# Interface mutations in a minibinder against a putative amino acid aldolase or racemase

The target is a putative amino acid aldolase or racemase from Cyclobacteriaceae.

Target sequence: MDWYEIKEVEAIDSPALAVYPKRVKSNIGKLKSMVKEVSRLQPHIKTVKCMEVVKMLMDAGIDKFKCATIAEAEMLGMAGAKEVLIAYPMVGPKVDRMIKLMLVYQDTEFSCLVDCPEQARHLSAHTYQADVYLRVFLDLNVGTDRTGVRPLEEAMDLYDYCKETSHLITMGLHIYDGHIRHKDLALRKEACDTAFAPVEALAEQLKKKYDGGLKVIAGGSPTFPIHAQRPGVTCSPGTFAYWDKGYQEGLSEQSFEFAAVLMGRVISRPGEKLICLDLGYKSVASEGALDRRVWFPDHPIWNPVGHSEEHLVVEVPKDDRPPVGEVVYAIPYHICPTVAMYDRVLTVDNHKLSGEWKTLARKRRINI

Starting minibinder: MAEFTREELRELFLALFSDDPSVGGFNKLLQEAKDGFDSPEERHEFVREAAEEAMRRPGRGRISTDSEAILRARIGE

The two are predicted to dock like this:
Amino acid sequence: MDWYEIKEVEAIDSPALAVYPKRVKSNIGKLKSMVKEVSRLQPHIKTVKCMEVVKMLMDAGIDKFKCATIAEAEMLGMAGAKEVLIAYPMVGPKVDRMIKLMLVYQDTEFSCLVDCPEQARHLSAHTYQADVYLRVFLDLNVGTDRTGVRPLEEAMDLYDYCKETSHLITMGLHIYDGHIRHKDLALRKEACDTAFAPVEALAEQLKKKYDGGLKVIAGGSPTFPIHAQRPGVTCSPGTFAYWDKGYQEGLSEQSFEFAAVLMGRVISRPGEKLICLDLGYKSVASEGALDRRVWFPDHPIWNPVGHSEEHLVVEVPKDDRPPVGEVVYAIPYHICPTVAMYDRVLTVDNHKLSGEWKTLARKRRINI
Amino acid sequence: MAEFTREELRELFLALFSDDPSVGGFNKLLQEAKDGFDSPEERHEFVREAAEEAMRRPGRGRISTDSEAILRARIGE
């Protein structure tokens, strides 16, 4: 019996996302083994978006987290996390939501990103009026071209500006290098080291100018093993808890195991070599090519040929067509957007449904 | 909470700055002190004076990076 098979499927409607808590716990153990101290870890919870995995991480001794939304930060505050970085610039109404978050969850140390002086002034004006001090990190652009200031002269000037800006506490530097995903680890390391070299130079200059206390938070999942070897850098992998097929193929040196599966059903057999599953693109991440959305562990030669909102048409061998109503298990190629499609995930222990976890932070607003 | 006198608030801020506060702990005390002043500017000046006194006191504990950053923000700005 394969680890993902569920014995009592008649009570479970599909599509469903199932999570295996023992395998999540095993992956957390593997994460910890890749650093000398848990203080080197500040994992990103955007993949899981649930209280239960946050509490599992905290039980493992991890008390620093990274997130991307106010709702994710609130969930972390509700869980009692010690430090939370919202790895996002706060603009517009989000500034006052950030302040409210800080005032409601006073035992959690929240921070956010800054990448320009205008945004720092906006934060300062609102924090001054509310009489609160806000921890900030400079967001550095090391090649994603999404957010951040280049780690050059402008970054030094911005850091100086933030240090002098009222009601902001400038903590250090943040980088995200998730675009560096070479399958070959030696090439990935070379690209990562090249992109990080200006960050190291900037950090050295800042440490000399501003005596101590500079924090550097780096990376995503692909570069985690590389930054884990850098003394003084805090690492932010996120996908390890559930893993996915895309990372299993692209990051083969990382020994994380799948801890989540999709459960679908055959809803039609429209041709001699065709089945239709209820795994439409509203049930699984579909930004990739048609053959890179789901992987069928029991049926490696099955070939997706059509994908619509509620339907996945799959070409199969003539003699290998399951009956209508039969359960089919699939691994998403990309787990992060897949999780966000489900209000709750099912939990499975020893092949039996054991409960469910709310994907609480998929909401844009919980209470704040 | 009961209102604090100015003298009580001064001692609370001095104790806070001497005991290596978190940014969250400082923010909590600022919120608790809010009603003790006629304006934000008056409160800011009061806290700045307490921060300066904390920096002058001999024999108190060492001020961490977070505590120093808070003190610098109040003294300078």
């Amino acid at each position: 019996m394969d680890w993902y098979e569920i014995k009592e499927v008649e009570a479970i409607d599909s599509p469903a996302l199932a999570v295996y808590p023992k395998r999540v716990k095993s992956n957390i153990g593997k994460l910890k083994s890749m650093v000398k101290e848990v203080s080197r870890l500040q994992p990103h919870i955007k993949t899981v978006k649930c209280m239960e995995v946050v509490k599992m991480l905290m039980d493992a001794g991890i008390d620093k987290f990274k997130c991307a939304t106010i709702a994710e930060a609130e969930m972390l505050g509700m869980a009692g996390a010690k430090e939370v970085l919202i790895a996002y610039p706060m603009v517009g109404p989000k500034v006052d939501r950030m302040i409210k978050l800080m005032l409601v969850y006073q035992d959690t140390e929240f921070s956010c990103l800054v990448d320009c002086p205008e945004q720092a002034r906006h934060l300062s004006a609102h924090t001054y009026q509310a009489d609160v001090y806000l921890r900030v990190f400079l967001d550095l652009n090391v090649g994603t071209d999404r957010t951040g200031v280049r780690p050059l002269e402008e970054a030094m000037d911005l850091y100086d500006y933030c240090k002098e800006t009222s009601h902001l506490i400038t903590m250090g530097l943040h980088i995200y290098d998730g675009h560096i995903r070479h399958k070959d680890l030696a090439l990935r390391k070379e690209a990562c080291d090249t992109a990080f070299a200006p960050v190291e130079a900037l950090a050295e200059q800042l440490k000399k100018k501003y005596d101590g206390g500079l924090k550097v938070i780096a990376g995503g999942s692909p570069t985690f093993p590389i930054h884990a070897q850098r003394p003084g850098v805090t690492c932010s992998p996120g996908t390890f808890a559930y893993w996915d097929k895309g990372y299993q193929e692209g990051l083969s040196e990382q020994s994380f195991e799948f801890a989540a599966v999709l459960m679908g059903r055959v809803i039609s057999r429209p041709g001699e070599k065709l089945i239709c599953l209820d795994l439409g693109y509203k049930s699984v991440a579909s930004e990739g090519a048609l053959d890179r959305r789901v992987w069928f562990p029991d049926h490696p030669i099955w070939n997706p040929v059509g994908h619509s909102e509620e339907h996945l048409v799959v070409e199969v061998p003539k003699d290998d067509r399951p009956p209508v109503g039969e359960v089919v298990y699939a691994i998403p190629y990309h787990i992060c957007p897949t999780v966000a499609m489900y209000d709750r995930v099912l939990t499975v222990d020893n092949h039996k449904l054991s409960g469910e976890w709310k994907t609480l932070a998929r909401k844009r607003r919980i209470n704040i | 909470m009961a209102e604090f006198t100015r003298e009580e608030l001064r001692e609370l801020f001095l104790a806070l700055f001497s005991d290596d506060p978190s940014v969250g702990g400082f923010n909590k005390l600022l919120q608790e002190a809010k009603d003790g002043f006629d304006s934000p500017e008056e409160r800011h000046e009061f806290v700045r004076e307490a921060a300066e006194e904390a920096m002058r006191r001999p024999g108190r504990g060492r001020i961490s990076t977070d505590s120093e950053a808070i003190l610098r923000a109040r003294i300078g700005e």

All structures and outcomes described here are computed predictions, and none is an experimental measurement.

## Binder helix 2 and the loop before it

The first step changes S to D at position 22, in a binder loop, and predicted affinity falls sharply relative to the starting design, which serves as the running best. The serine forms a hydrogen bond with target E109, whereas the variant cannot be placed reliably on the target. Aspartate would bring one carboxylate up against another, so repulsion is a plausible cause.

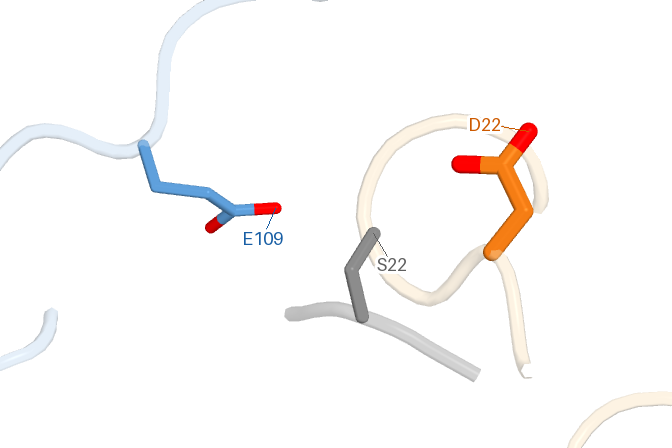
S to D at position 22 near target E109, overlaid on the earlier pose, with the old side chain gray, the new one orange and target residues blue. In every panel, a dashed line is a polar contact in that particular model; the text goes by what most predictions agree on, which may be fewer bonds.

The second step changes S to H at the same position, and modelled affinity comes out behind the running best. No dependable bound structure emerges to show what becomes of the bond to target E109. Histidine carries no negative charge, so the two mutations together suggest that this position accommodates larger side chains poorly, with an acid adding a further penalty.

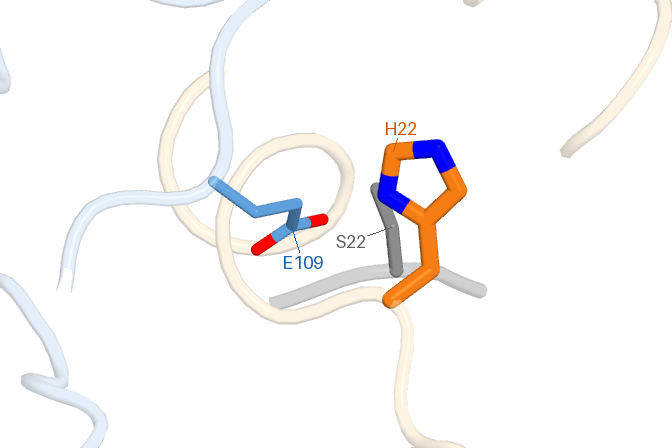
S to H at position 22, beside target E109.

For L to F at position 30, in helix 2, the predicted result is a large loss of binding relative to the running best. The leucine rests against target D131 and Y133, while the placement of the variant is uncertain. Phenylalanine is also hydrophobic, which suggests that the difficulty lies in the size and shape of its rigid ring.

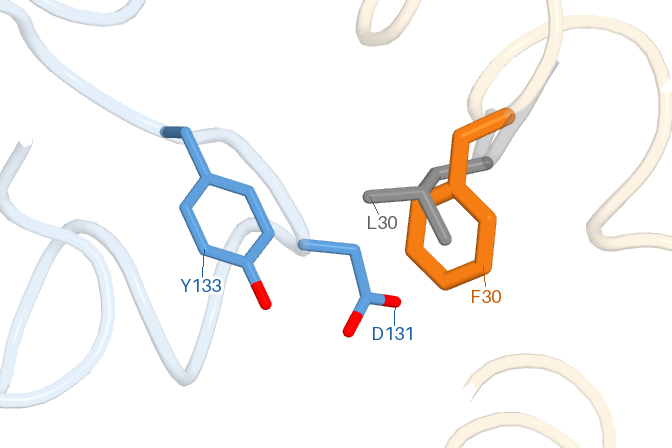
L to F at position 30, with target D131 and Y133.

With V to R at position 23, at the start of helix 2, expected affinity falls below that of the running best. The valine sits against target Y133, R135 and I169, and the variant finds no convincing binding mode. Arginine probably suits this site poorly because it replaces a compact nonpolar group with a long cation next to the target's own R135.

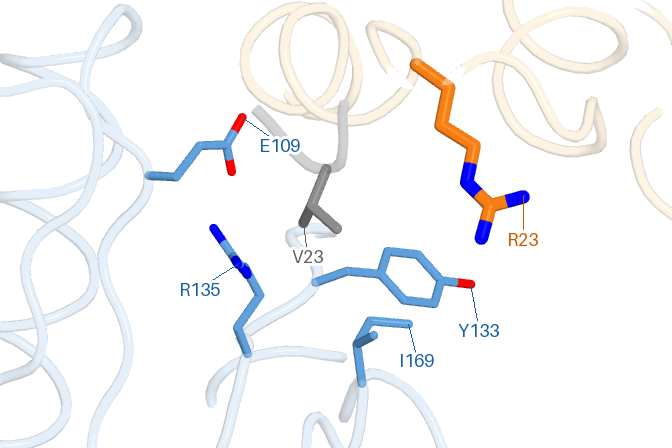
V to R at position 23, overlaid on the earlier pose, with target E109, Y133, R135 and I169.

Changing G to H at position 24 leaves computed affinity far behind the running best. This helix 2 glycine bonds through its backbone to target E109. An imidazole ring might obstruct so close an approach, although the modelled complex is too uncertain to confirm it.

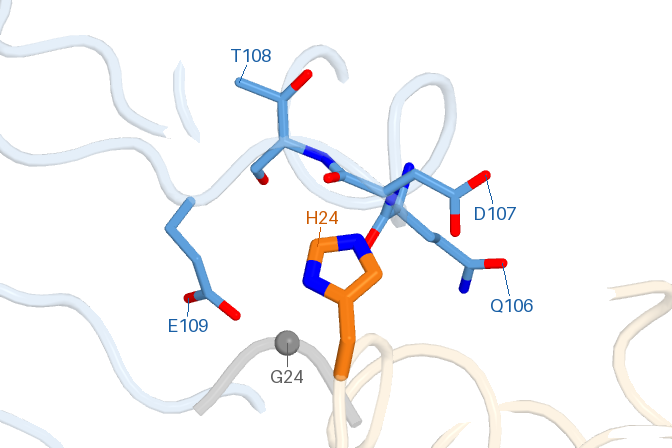
G to H at position 24, overlaid on the earlier pose, with target Q106 through E109.

The sixth step, Q to W at position 31, gives a large predicted loss of binding against the running best. The glutamine, further along helix 2, touches target L103 and forms hydrogen bonds with the backbone of target A130 and D131. The variant has no well-defined position on the target, presumably because a bulky indole cannot stand in for a slender amide that both donates and accepts hydrogen bonds. The starting design remains the running best.

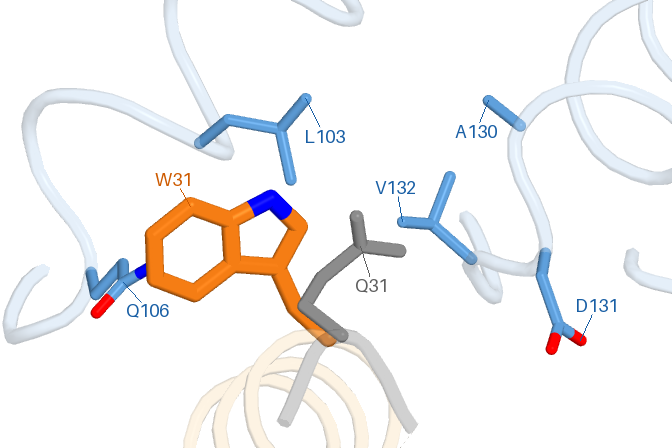
Q to W at position 31, with target L103, A130 and D131.

## Binder helices 2 and 3 along target Y128 to Y133

With P to Q at position 40, in helix 3, predicted affinity rises above that of the running best. The proline makes no lasting contact with the target, whereas the glutamine lies against target Y128 and forms a hydrogen bond with its backbone. A flexible, neutral amide appears well suited to reaching this part of the target.

Other contacts shift as well. Binder D66 gains a salt bridge with target K215, binder I75 meets target Y133, and binder R74 leaves that tyrosine for target E164. Binder R43 loses its close packing with target D131. The benefit may therefore be partly indirect. The mutation is carried forward in the new running best.

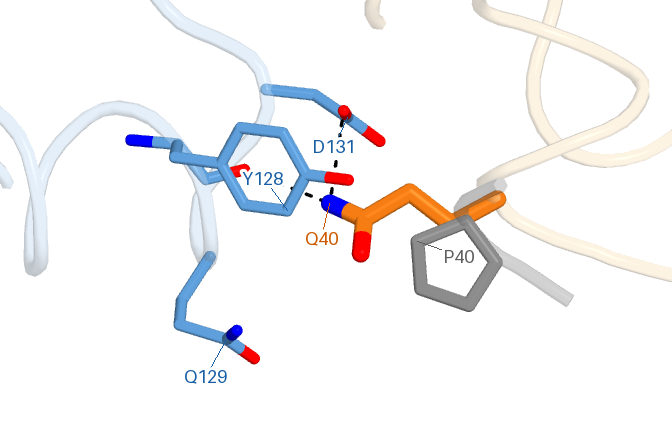
P to Q at position 40, with target Y128, Q129 and D131.

The next step changes F to P at position 26, in helix 2, and modelled affinity comes out far behind the running best. The phenylalanine lies against target Y133, and no reliable complex is obtained for the variant. Proline removes that aromatic contact and lacks the backbone amide hydrogen a regular helix needs, and either effect could be responsible.

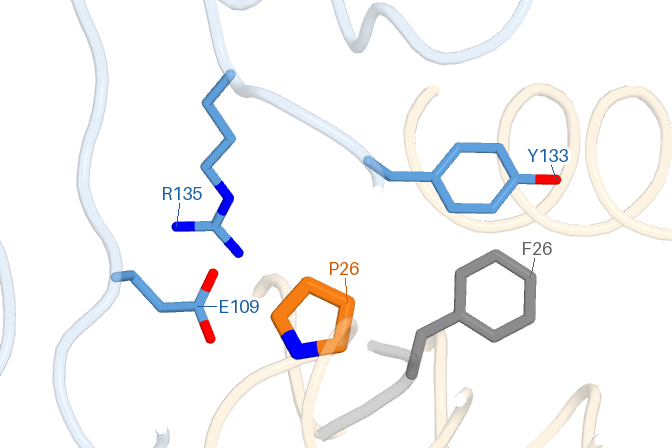
F to P at position 26, with target E109, Y133 and R135.

For Q to E at position 40, the computed result is a loss of binding relative to the running best. The glutamine's contacts with target Y128 disappear, and the glutamate only grazes target Q129. The helix 4 contacts acquired with Q40 also go, although binder R43 and R74 recover earlier contacts and binder A69 meets target I169. The two side chains are similar in size, so the amide's ability to donate a hydrogen bond, or its lack of charge near target D131, probably matters. Glutamine is retained.

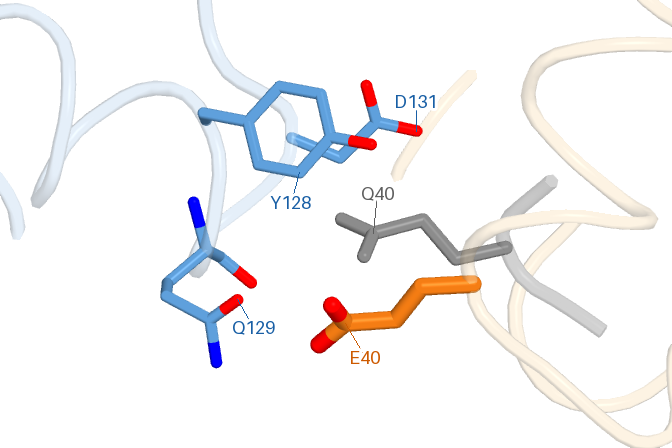
Q to E at position 40, with target Y128, Q129 and D131.

With N to Y at position 27, in helix 2, expected affinity falls steeply from the running best. The asparagine fits against target V132 and Y133 and bonds to the backbone of the latter, while the variant cannot be positioned with confidence. A short amide seems matched to this distance from the target backbone, which tyrosine would overshoot.

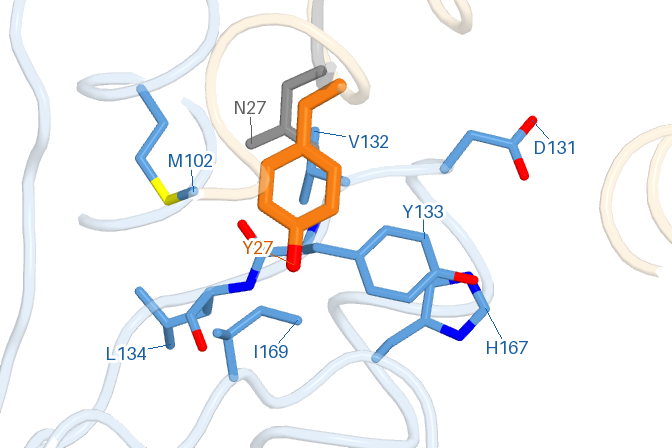
N to Y at position 27, overlaid on the earlier pose, with target D131, V132 and Y133.

Changing L to E at position 30 puts predicted affinity far behind the running best. The leucine's packing against target D131 and Y133 gives way to an unresolved binding mode. Glutamate would supply less nonpolar surface and set a negative charge beside the aspartate. Taken with the phenylalanine result, this points to a preference for a moderately sized aliphatic residue.

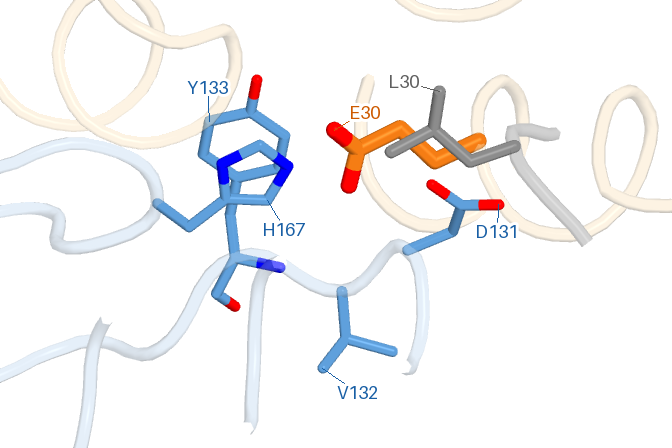
L to E at position 30, overlaid on the earlier pose, with target D131, Y133 and H167.

For G to N at position 24, modelled binding is roughly at parity with the running best. In place of the glycine's backbone bond to target E109, the asparagine leans on that residue and forms hydrogen bonds with target R135 and the backbone of target Q106 and T108. Meanwhile, binder S22 loses its bond to target E109, binder D66 loses its bridge to target K215, and binder R74 moves from target E164 to Y133. These gains and losses may cancel. Glycine is kept, but the position evidently tolerates a small polar side chain better than it does histidine.

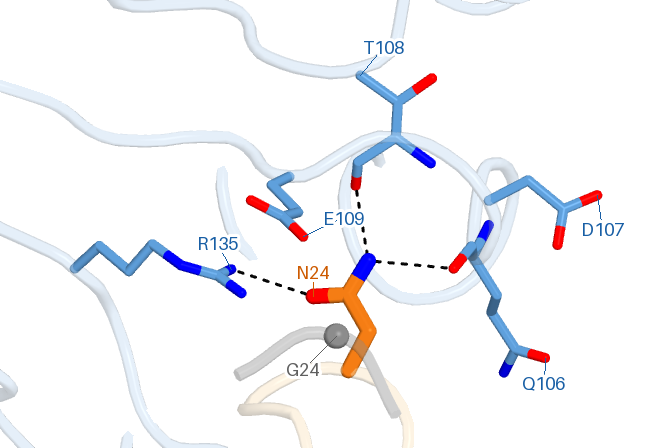
G to N at position 24, with target Q106, T108, E109 and R135.

## Binder helices 3 and 4 around target D131, Y133 and M171

With R to V at position 74, in helix 4, predicted affinity rises greatly over the running best. The arginine touches target E164 and bonds to its backbone, whereas the valine settles against target Y133. Binder A73 gains contact with target I169, and binder V23 gains a backbone bond to target E109. Binder I75 and G76 release target Y133, and binder S22 loses its bond to target E109, which thus appears dispensable.

A compact hydrophobic group may cover the tyrosine ring at less cost in desolvation and flexibility than a long, charged side chain incurs at the interface. V74 joins Q40 in the running best.

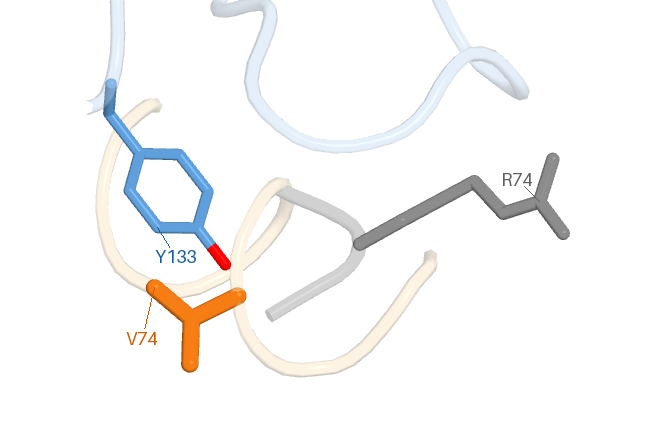
R to V at position 74, with the two binders overlaid beside target Y133.

The following step changes R to L at position 43, in helix 3, and computed affinity comes out far behind the running best. Leucine still touches target D131 but cannot form the arginine's salt bridge. Binder V23 and G24 lose their backbone bonds to target E109, and V23 also parts from target R135. New polar contacts from binder K28 to target D107, and from binder K34 and Q40 to target D131, do not compensate. The original bridge may help hold the binder in an orientation that seats the start of helix 2.

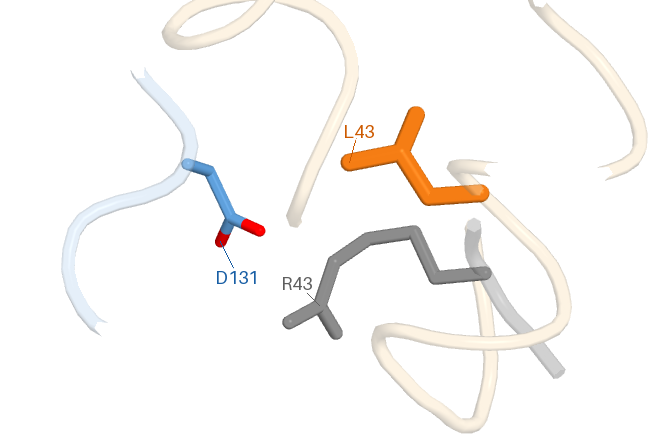
R to L at position 43, beside target D131.

For D to Y at position 66, in helix 4, the predicted result is a large loss of binding relative to the running best. Despite lying near the like charge of target E83, the aspartate forms salt bridges with target R135 and K215 and touches target M171. Tyrosine lies against target R135 and M171 and forms hydrogen bonds with target E109 and R135. Elsewhere, binder A73 leaves target I169, while binder R43 gains packing with target D131. Neutral hydrogen bonds seem a poor substitute for charge pairing at this basic patch.

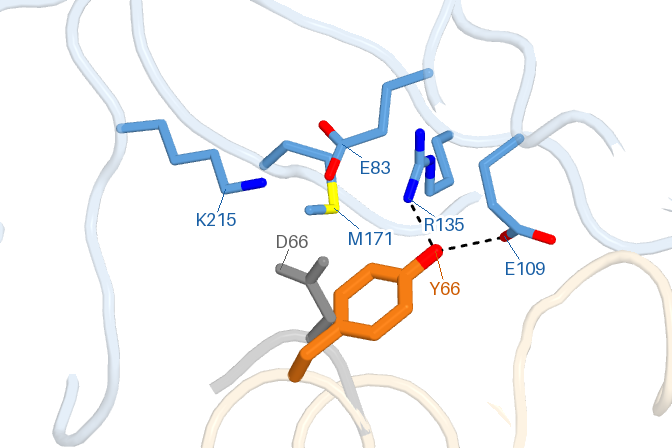
D to Y at position 66, with target E83, E109, R135, M171 and K215.

With A to M at position 69, also in helix 4, expected affinity stays about level with the running best. The alanine only brushes target I169 and M171, while methionine makes fuller contact with target M171 and G213. The contacts do not explain why this brings no clear benefit, and alanine is retained.

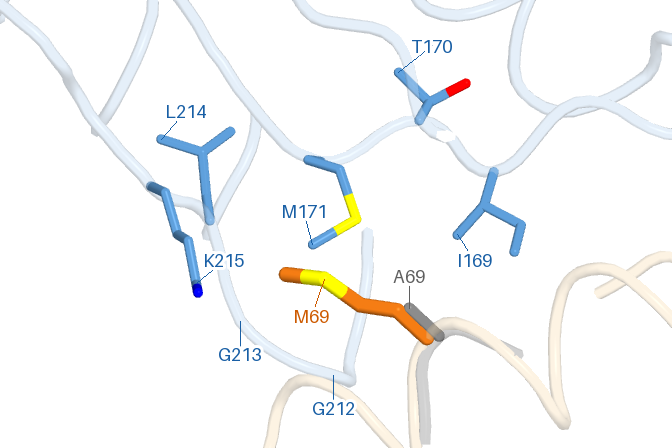
A to M at position 69, with target I169, M171 and G213.

## The interface as a whole

The best design of the series combines P to Q at position 40 with R to V at position 74. It is predicted to bind far better than the starting design, and its interface is modelled with confidence.

Final sequence: MAEFTREELRELFLALFSDDPSVGGFNKLLQEAKDGFDSQEERHEFVREAAEEAMRRPGRGRISTDSEAILRAVIGE

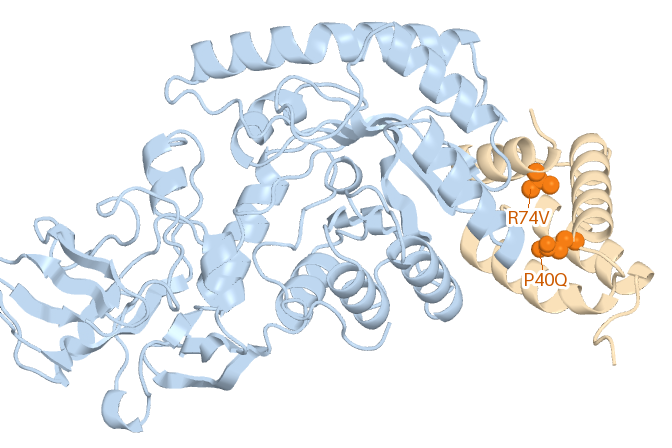
The final complex, with the target pale blue, the binder pale orange and the side chains that differ from the start shown as orange spheres.

The predictions favor a binder that surrounds target Y133 with nonpolar side chains: compact valines at positions 23 and 74, phenylalanine at 26 and leucine at 30. Beside this cluster, they favor neutral amides at binder positions 27, 31 and 40, which bond to the target backbone between Y128 and Y133. Charges are favored where they meet a complementary partner, as binder R43 does at target D131 and binder D66 does at target R135 and K215. Binder position 22 fares best as a small serine, position 24 accepts glycine or asparagine, and position 69 accepts alanine or methionine.

On the same computed evidence, the binder should avoid larger rings at positions 22, 24, 27, 30 and 31, acids at 22, 30 and 40, arginine at 23 and 74, proline at 26, and the loss of the salt bridges at 43 and 66.